User: How can a binder grip a helical surface where small nonpolar side chains and exposed backbone lie among acidic residues? That is the problem at this site on 5-carboxymethyl-2-hydroxymuconate delta isomerase from Alphaproteobacteria.

Target sequence: MPHFIVEYSGNLEDALDIGALCEVIRATAAGIDTFPMPGIRVRAFRADHWAIADGDPKHGFIDISIRLRAGRAPEVKQAAAAEVFEAVRAFVAPVMAQRSLALSLEMRDIDPDLSPKTGSIRDHL

Starting minibinder, 79 residues: PSKQELFDELVKRVYNFLIYIFLEYVNQKQAAWAARKTGDFKHEIKGMSLEEKYRRLEEFLKNAFKHFDKERAKELAKQ

Structure prediction before any mutation:
């Protein structure tokens, strides 16, 4: 059940289509065997308030948290995270070329003993 | 590298290239469309022979470039 959580500064919305970014993440992840397609969930949260580096309001950020069920080898996870990061980096590159933007990503394991789940998405694919 | 690994690398390069040209010459929504269509293609060809995968890639690229020409023309008409 891989989750992709995008947090971003509100000042990006005049230059970046957040819905399109979410779709790029979803589509990229769906093409990677590490991420079971039926479990992919991408969502974005706008920060309405932020302070970055020296405090200049021109700075912006995008931070991506990947939560993936434990059990894959570290090198498999590294390759998957790198592929998602590169897709996002390429998508935002024109914006990053024109303004101050930090981009970051982290993948964390979901504890299988603490993560009950159910759903019907698989019935509607 | 195996022949299957070479195909997989080609598809990764196609993916990046399509996203790049739509992003550069069309817009962000159409770059997201290109990402979606390439992902759908990768899923659809799973389990096919390598010969059939190359045939499907050719068809996919023809359709992707036709869509690019159409959407690029729309963007140019706005200038």

Reply: It has to cover the nonpolar surface while accommodating the polar groups around it. All structures and binding changes here are computed, with no confirmation by measurement. Each trial makes one substitution in the template, the best design so far, and is compared with it.

User: Binder K46, in a loop, forms a salt bridge with target D33. What does K to H at position 46 do?

Reply: The prediction is essentially unchanged, so K stays. H46 has no lasting target contact, suggesting that the bridge contributes little.

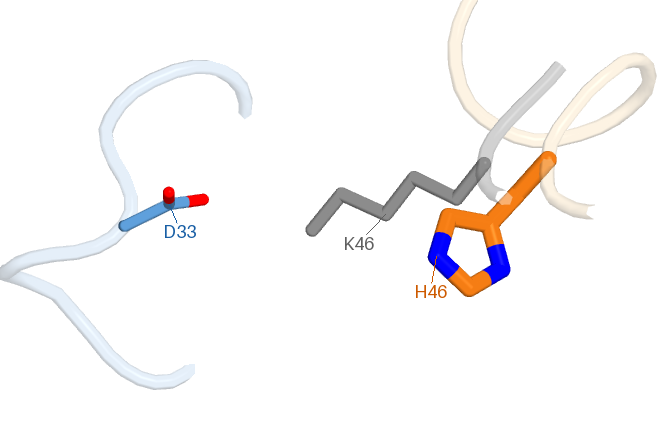
K to H at position 46 beside target D33, with the old side chain gray, the new one orange and target residues blue. Only one of the repeated predictions is pictured each time, with dashes for its possible hydrogen bonds; the text counts only contacts that most of the models share.

User: In binder helix 2, R36 rests against target E23. What about R to E at position 36?

Reply: The predicted effect is negative, and R stays. E36 puts a negative charge near target E23, and the two probably repel.

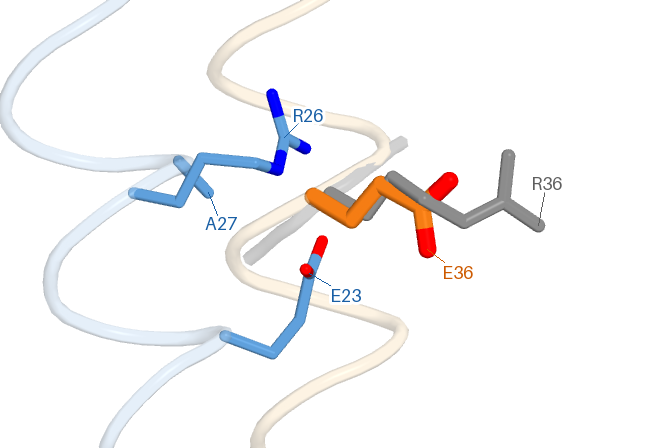
R to E at position 36, with target E23, R26 and A27.

User: On the same helix, A32 touches target A20 and E23. And A to V at position 32?

Reply: The modelled interaction gets much weaker. V32 touches the same residues, but binder K29 loses its salt bridge to target D17. The branched side chain may hold the helices apart, and the template keeps A.

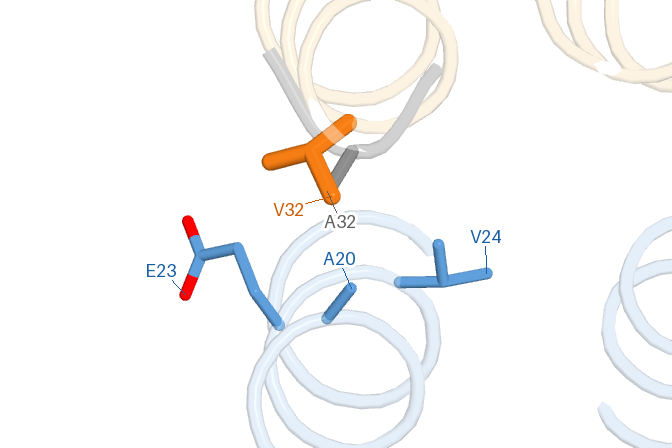
A to V at position 32, with target A20, E23 and V24.

User: Y15, in binder helix 1, lies against target T28 and hydrogen-bonds to its side chain and backbone. How does Y to R at position 15 fare?

Reply: It comes out ahead in the prediction and becomes the template. R15 contacts target A87 and forms a salt bridge with E83. Binder N16 and I19 gain contacts with target A90 and F91, respectively, while R36 stops packing against target E23. Helix 1 may be settling more favorably.

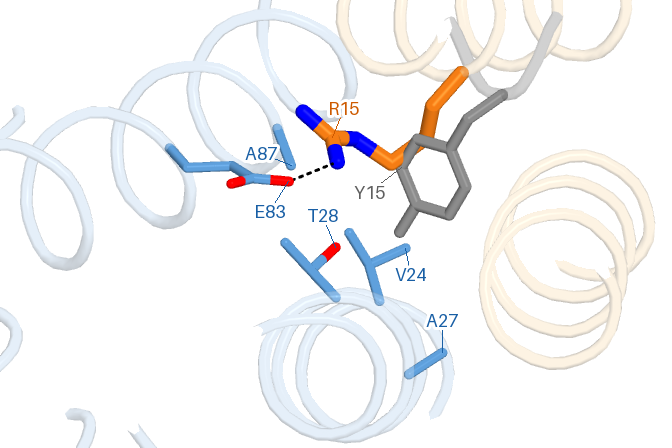
Y to R at position 15, with target V24, A27, T28, E83 and A87.

User: Binder Q28, in helix 2, hydrogen-bonds to the backbone of target A15 and D17 and touches L16, D17 and F91. What follows from Q to V at position 28?

Reply: It is predicted to weaken binding greatly, so Q stays. The variant cannot be placed reliably on the target. Valine's side chain cannot make those hydrogen bonds, so an anchor is probably lost.

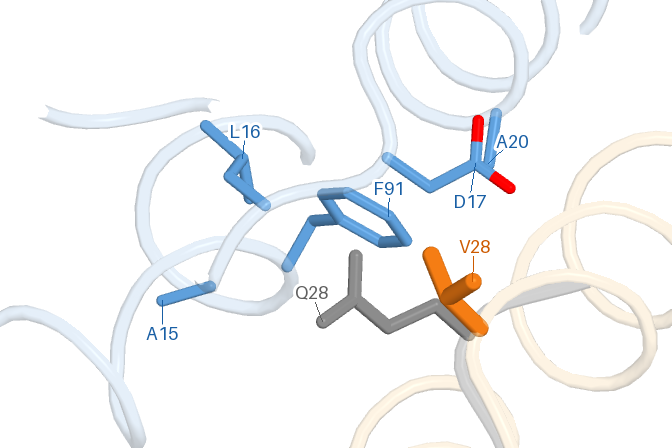
Q to V at position 28, overlaid on the template's pose, with target A15, L16, D17, A20 and F91.

User: Binder G39, in helix 2, only grazes target A27. What about G to T at position 39?

Reply: The modelled interaction gets stronger, and T is carried forward. T39 hydrogen-bonds to the backbone of target A27 and sits against A30 and G31. This apparently outweighs the packing lost between binder R15 and target A87, and binder K42 and target G31.

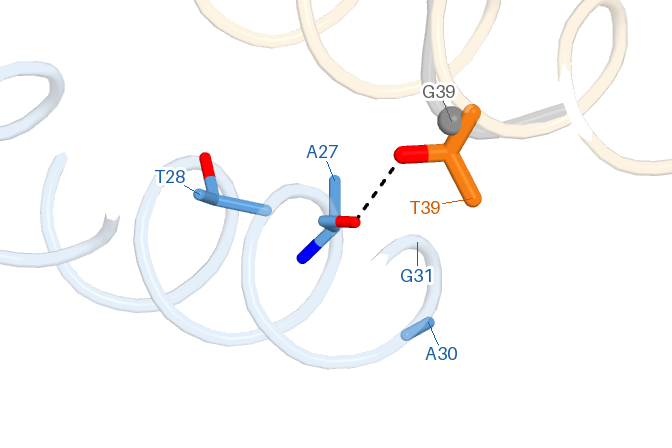
G to T at position 39, with target A27, T28, A30 and G31.

User: Further along, binder K42 hydrogen-bonds to target G31's backbone and pairs with E83. What does K to A at position 42 do?

Reply: The predicted effect is strongly negative, and K stays. A42 has no steady target contact. Binder K12 takes up a bridge to target E83 amid other shifts, but this seemingly cannot replace a lysine linking two parts of the site.

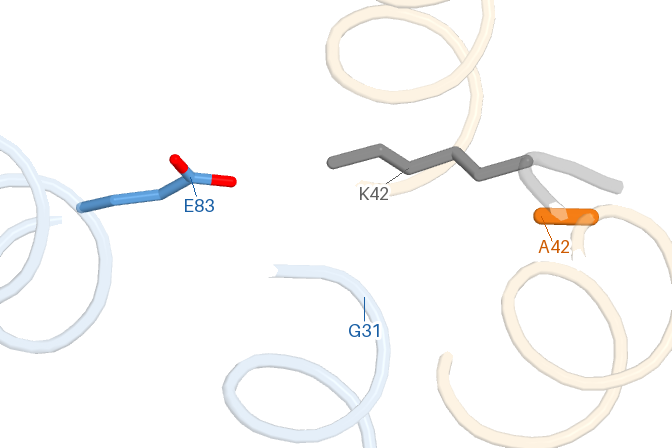
K to A at position 42, with target G31 and E83.

User: Binder A32 still sits against target A20 and E23. How about A to K at position 32?

Reply: It falls far behind in the prediction and is dropped. K32 keeps those contacts, but the bridge from binder K29 to target D17 disappears, as with valine. Space probably matters more here than complementary charge.

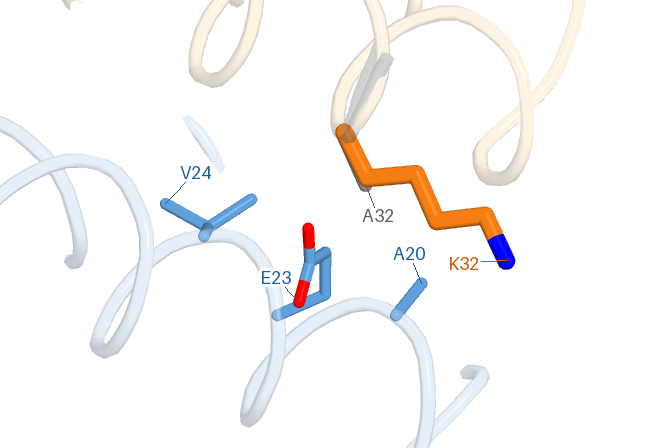
A to K at position 32, with target A20, E23 and V24.

User: Binder R15 touches and pairs with target E83. And R to H at position 15?

Reply: The two come out about level, so R stays. H15 touches and hydrogen-bonds to target T28, and binder K42 regains packing against target G31. The salt bridge thus looks dispensable. Tyrosine also reaches T28, so these contacts do not explain its poorer showing.

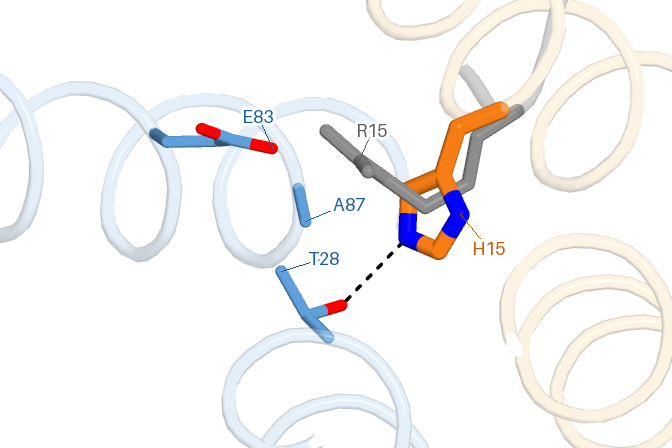
R to H at position 15, with target T28, E83 and A87.

User: In helix 1, binder L23 lies against target F91 and P94. What about L to I at position 23?

Reply: The predicted effect is neutral, and L remains. I23, similar in size and greasiness, covers the same residues. Added contacts from binder R15 to target T28 and binder Y20 to target A93 bring no evident benefit.

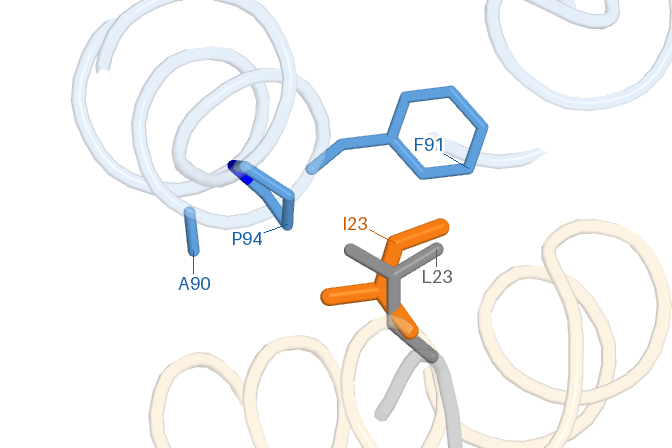
L to I at position 23, with target A90, F91 and P94.

User: Binder A35, in helix 2, meets target V24. What happens with A to W at position 35?

Reply: Predicted binding weakens sharply, so A stays. W35 touches target V24 and A87 and hydrogen-bonds to T28, but binder K12 and R15 lose their contacts with target E83. The large ring probably crowds out its neighbors.

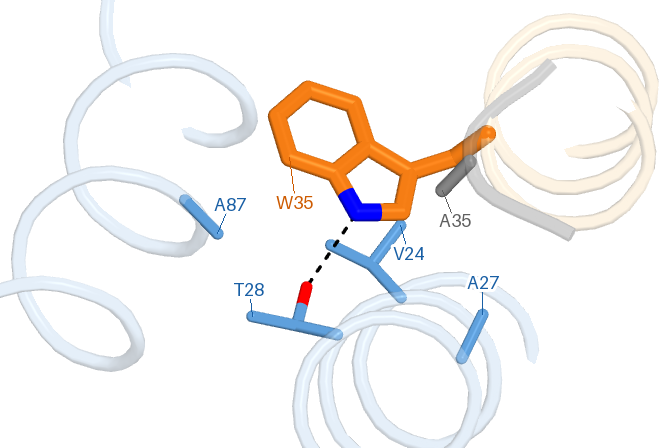
A to W at position 35, with target V24, A27, T28 and A87.

User: Binder N16, in helix 1, touches target A90. How does N to V at position 16 do?

Reply: The predicted effect is positive, giving a new template. V16 rests against target E86, binder Y20 reaches target A90 and A93, and binder R15 shifts its packing from target E83 to T28. A nonpolar residue may seat this helix better.

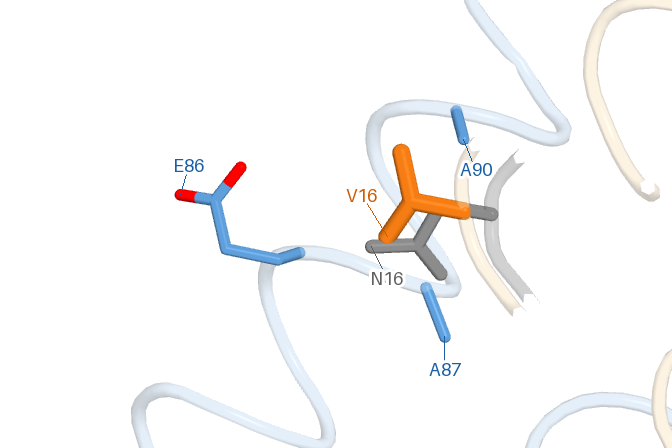
N to V at position 16, with target E86, A87 and A90.

User: With binder Y20 now against target A90 and A93, what does Y to G at position 20 do?

Reply: The modelled interaction hardly changes, and Y stays. G20 makes no persistent target contact, so the ring's contacts appear to add little.

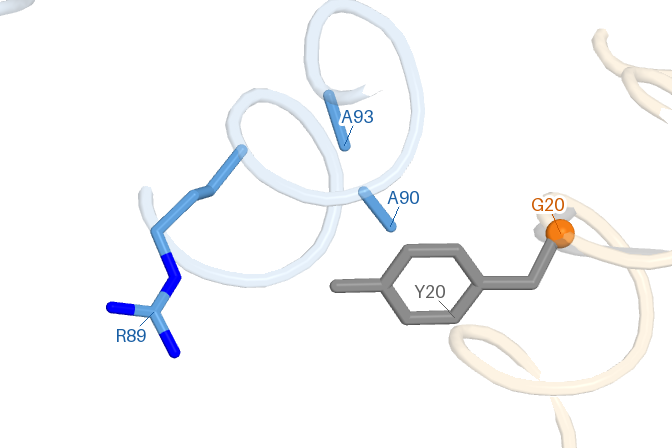
Y to G at position 20, with target R89, A90 and A93.

User: Binder L23 still covers target F91 and P94. And L to A at position 23?

Reply: This is predicted to strengthen binding and enters the template. A23 keeps both contacts, while binder Y20 and E24 reach target P94, and Y20 leaves target A90. A methyl group may allow a closer approach than leucine or isoleucine.

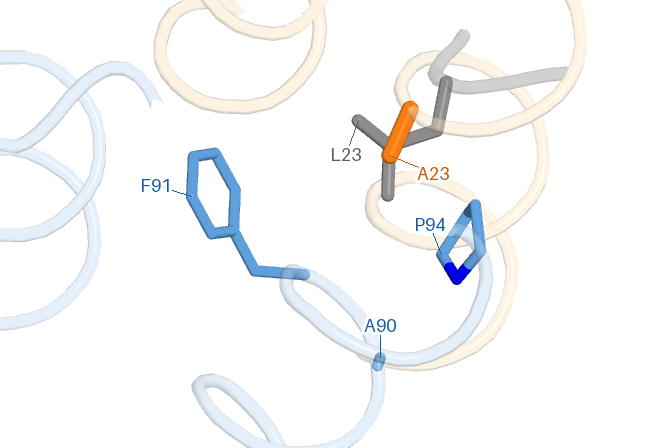
L to A at position 23, with target A90, F91 and P94.

User: Binder V16 rests against target E86. What about V to I at position 16?

Reply: The prediction is about even, so V stays. I16 touches the same residue, and its extra carbon seems to add nothing.

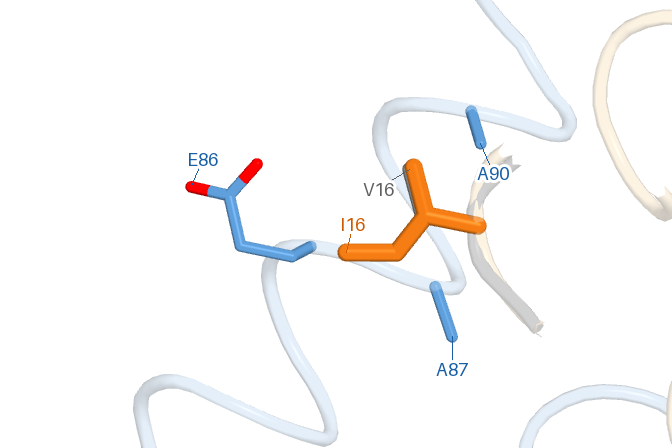
V to I at position 16, with target E86, A87 and A90.

User: Binder K46 still pairs with target D33. What does K to F at position 46 do?

Reply: Predicted binding holds steady, and K remains. Like histidine, F46 finds no stable partner, again suggesting a dispensable bridge.

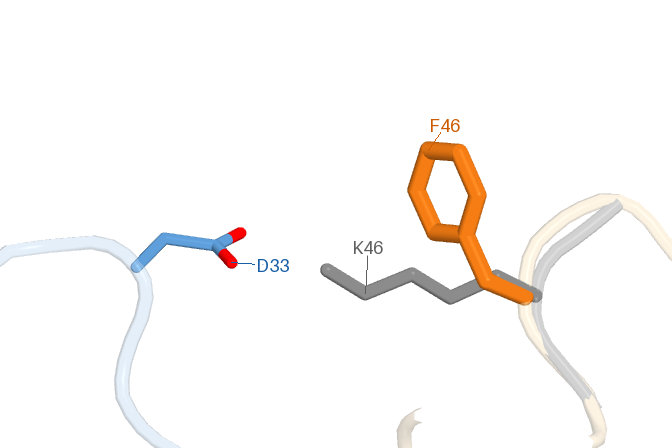
K to F at position 46, with target D33.

User: Which design is best overall?

Reply: The one combining Y to R at position 15, N to V at position 16, L to A at position 23 and G to T at position 39. It comes out far ahead of the start in the prediction, with a confidently modelled interface.

Its sequence: PSKQELFDELVKRVRVFLIYIFAEYVNQKQAAWAARKTTDFKHEIKGMSLEEKYRRLEEFLKNAFKHFDKERAKELAKQ

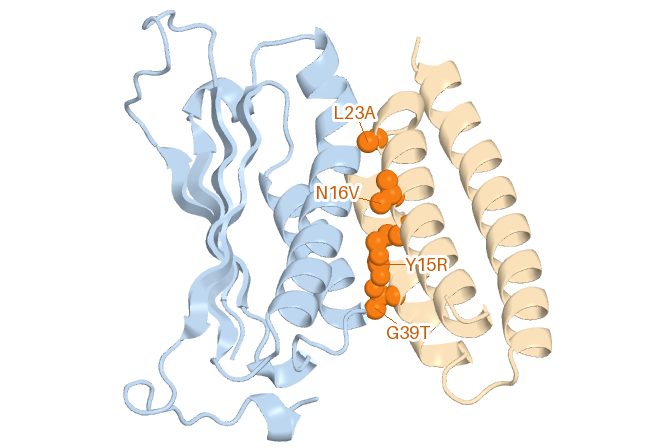
The whole final complex, with the target pale blue, the binder pale orange and side chains that differ from the start as orange spheres.

User: What does this target want from a binder?

Reply: The predictions favor polar side chains on binder helix 2 that reach target backbone: Q28 to A15 and D17, T39 to A27, and K42 to G31, with a salt bridge to E83. Between them, they favor alanine at binder positions 32 and 35, facing target A20, E23 and V24, and arginine over glutamate at 36, beside target E23.

On binder helix 1, they favor R or H over Y at 15, V or I at 16, and a small alanine at 23 against target F91 and P94. Binder I19 covers target A87, A90 and F91, though no trial tests it. Binder positions 20 and 46 tolerate the substitutions tried.

They disfavor bulk at binder positions 32 and 35, negative charge at 36, and removing the hydrogen-bonding side chains of Q28 or K42.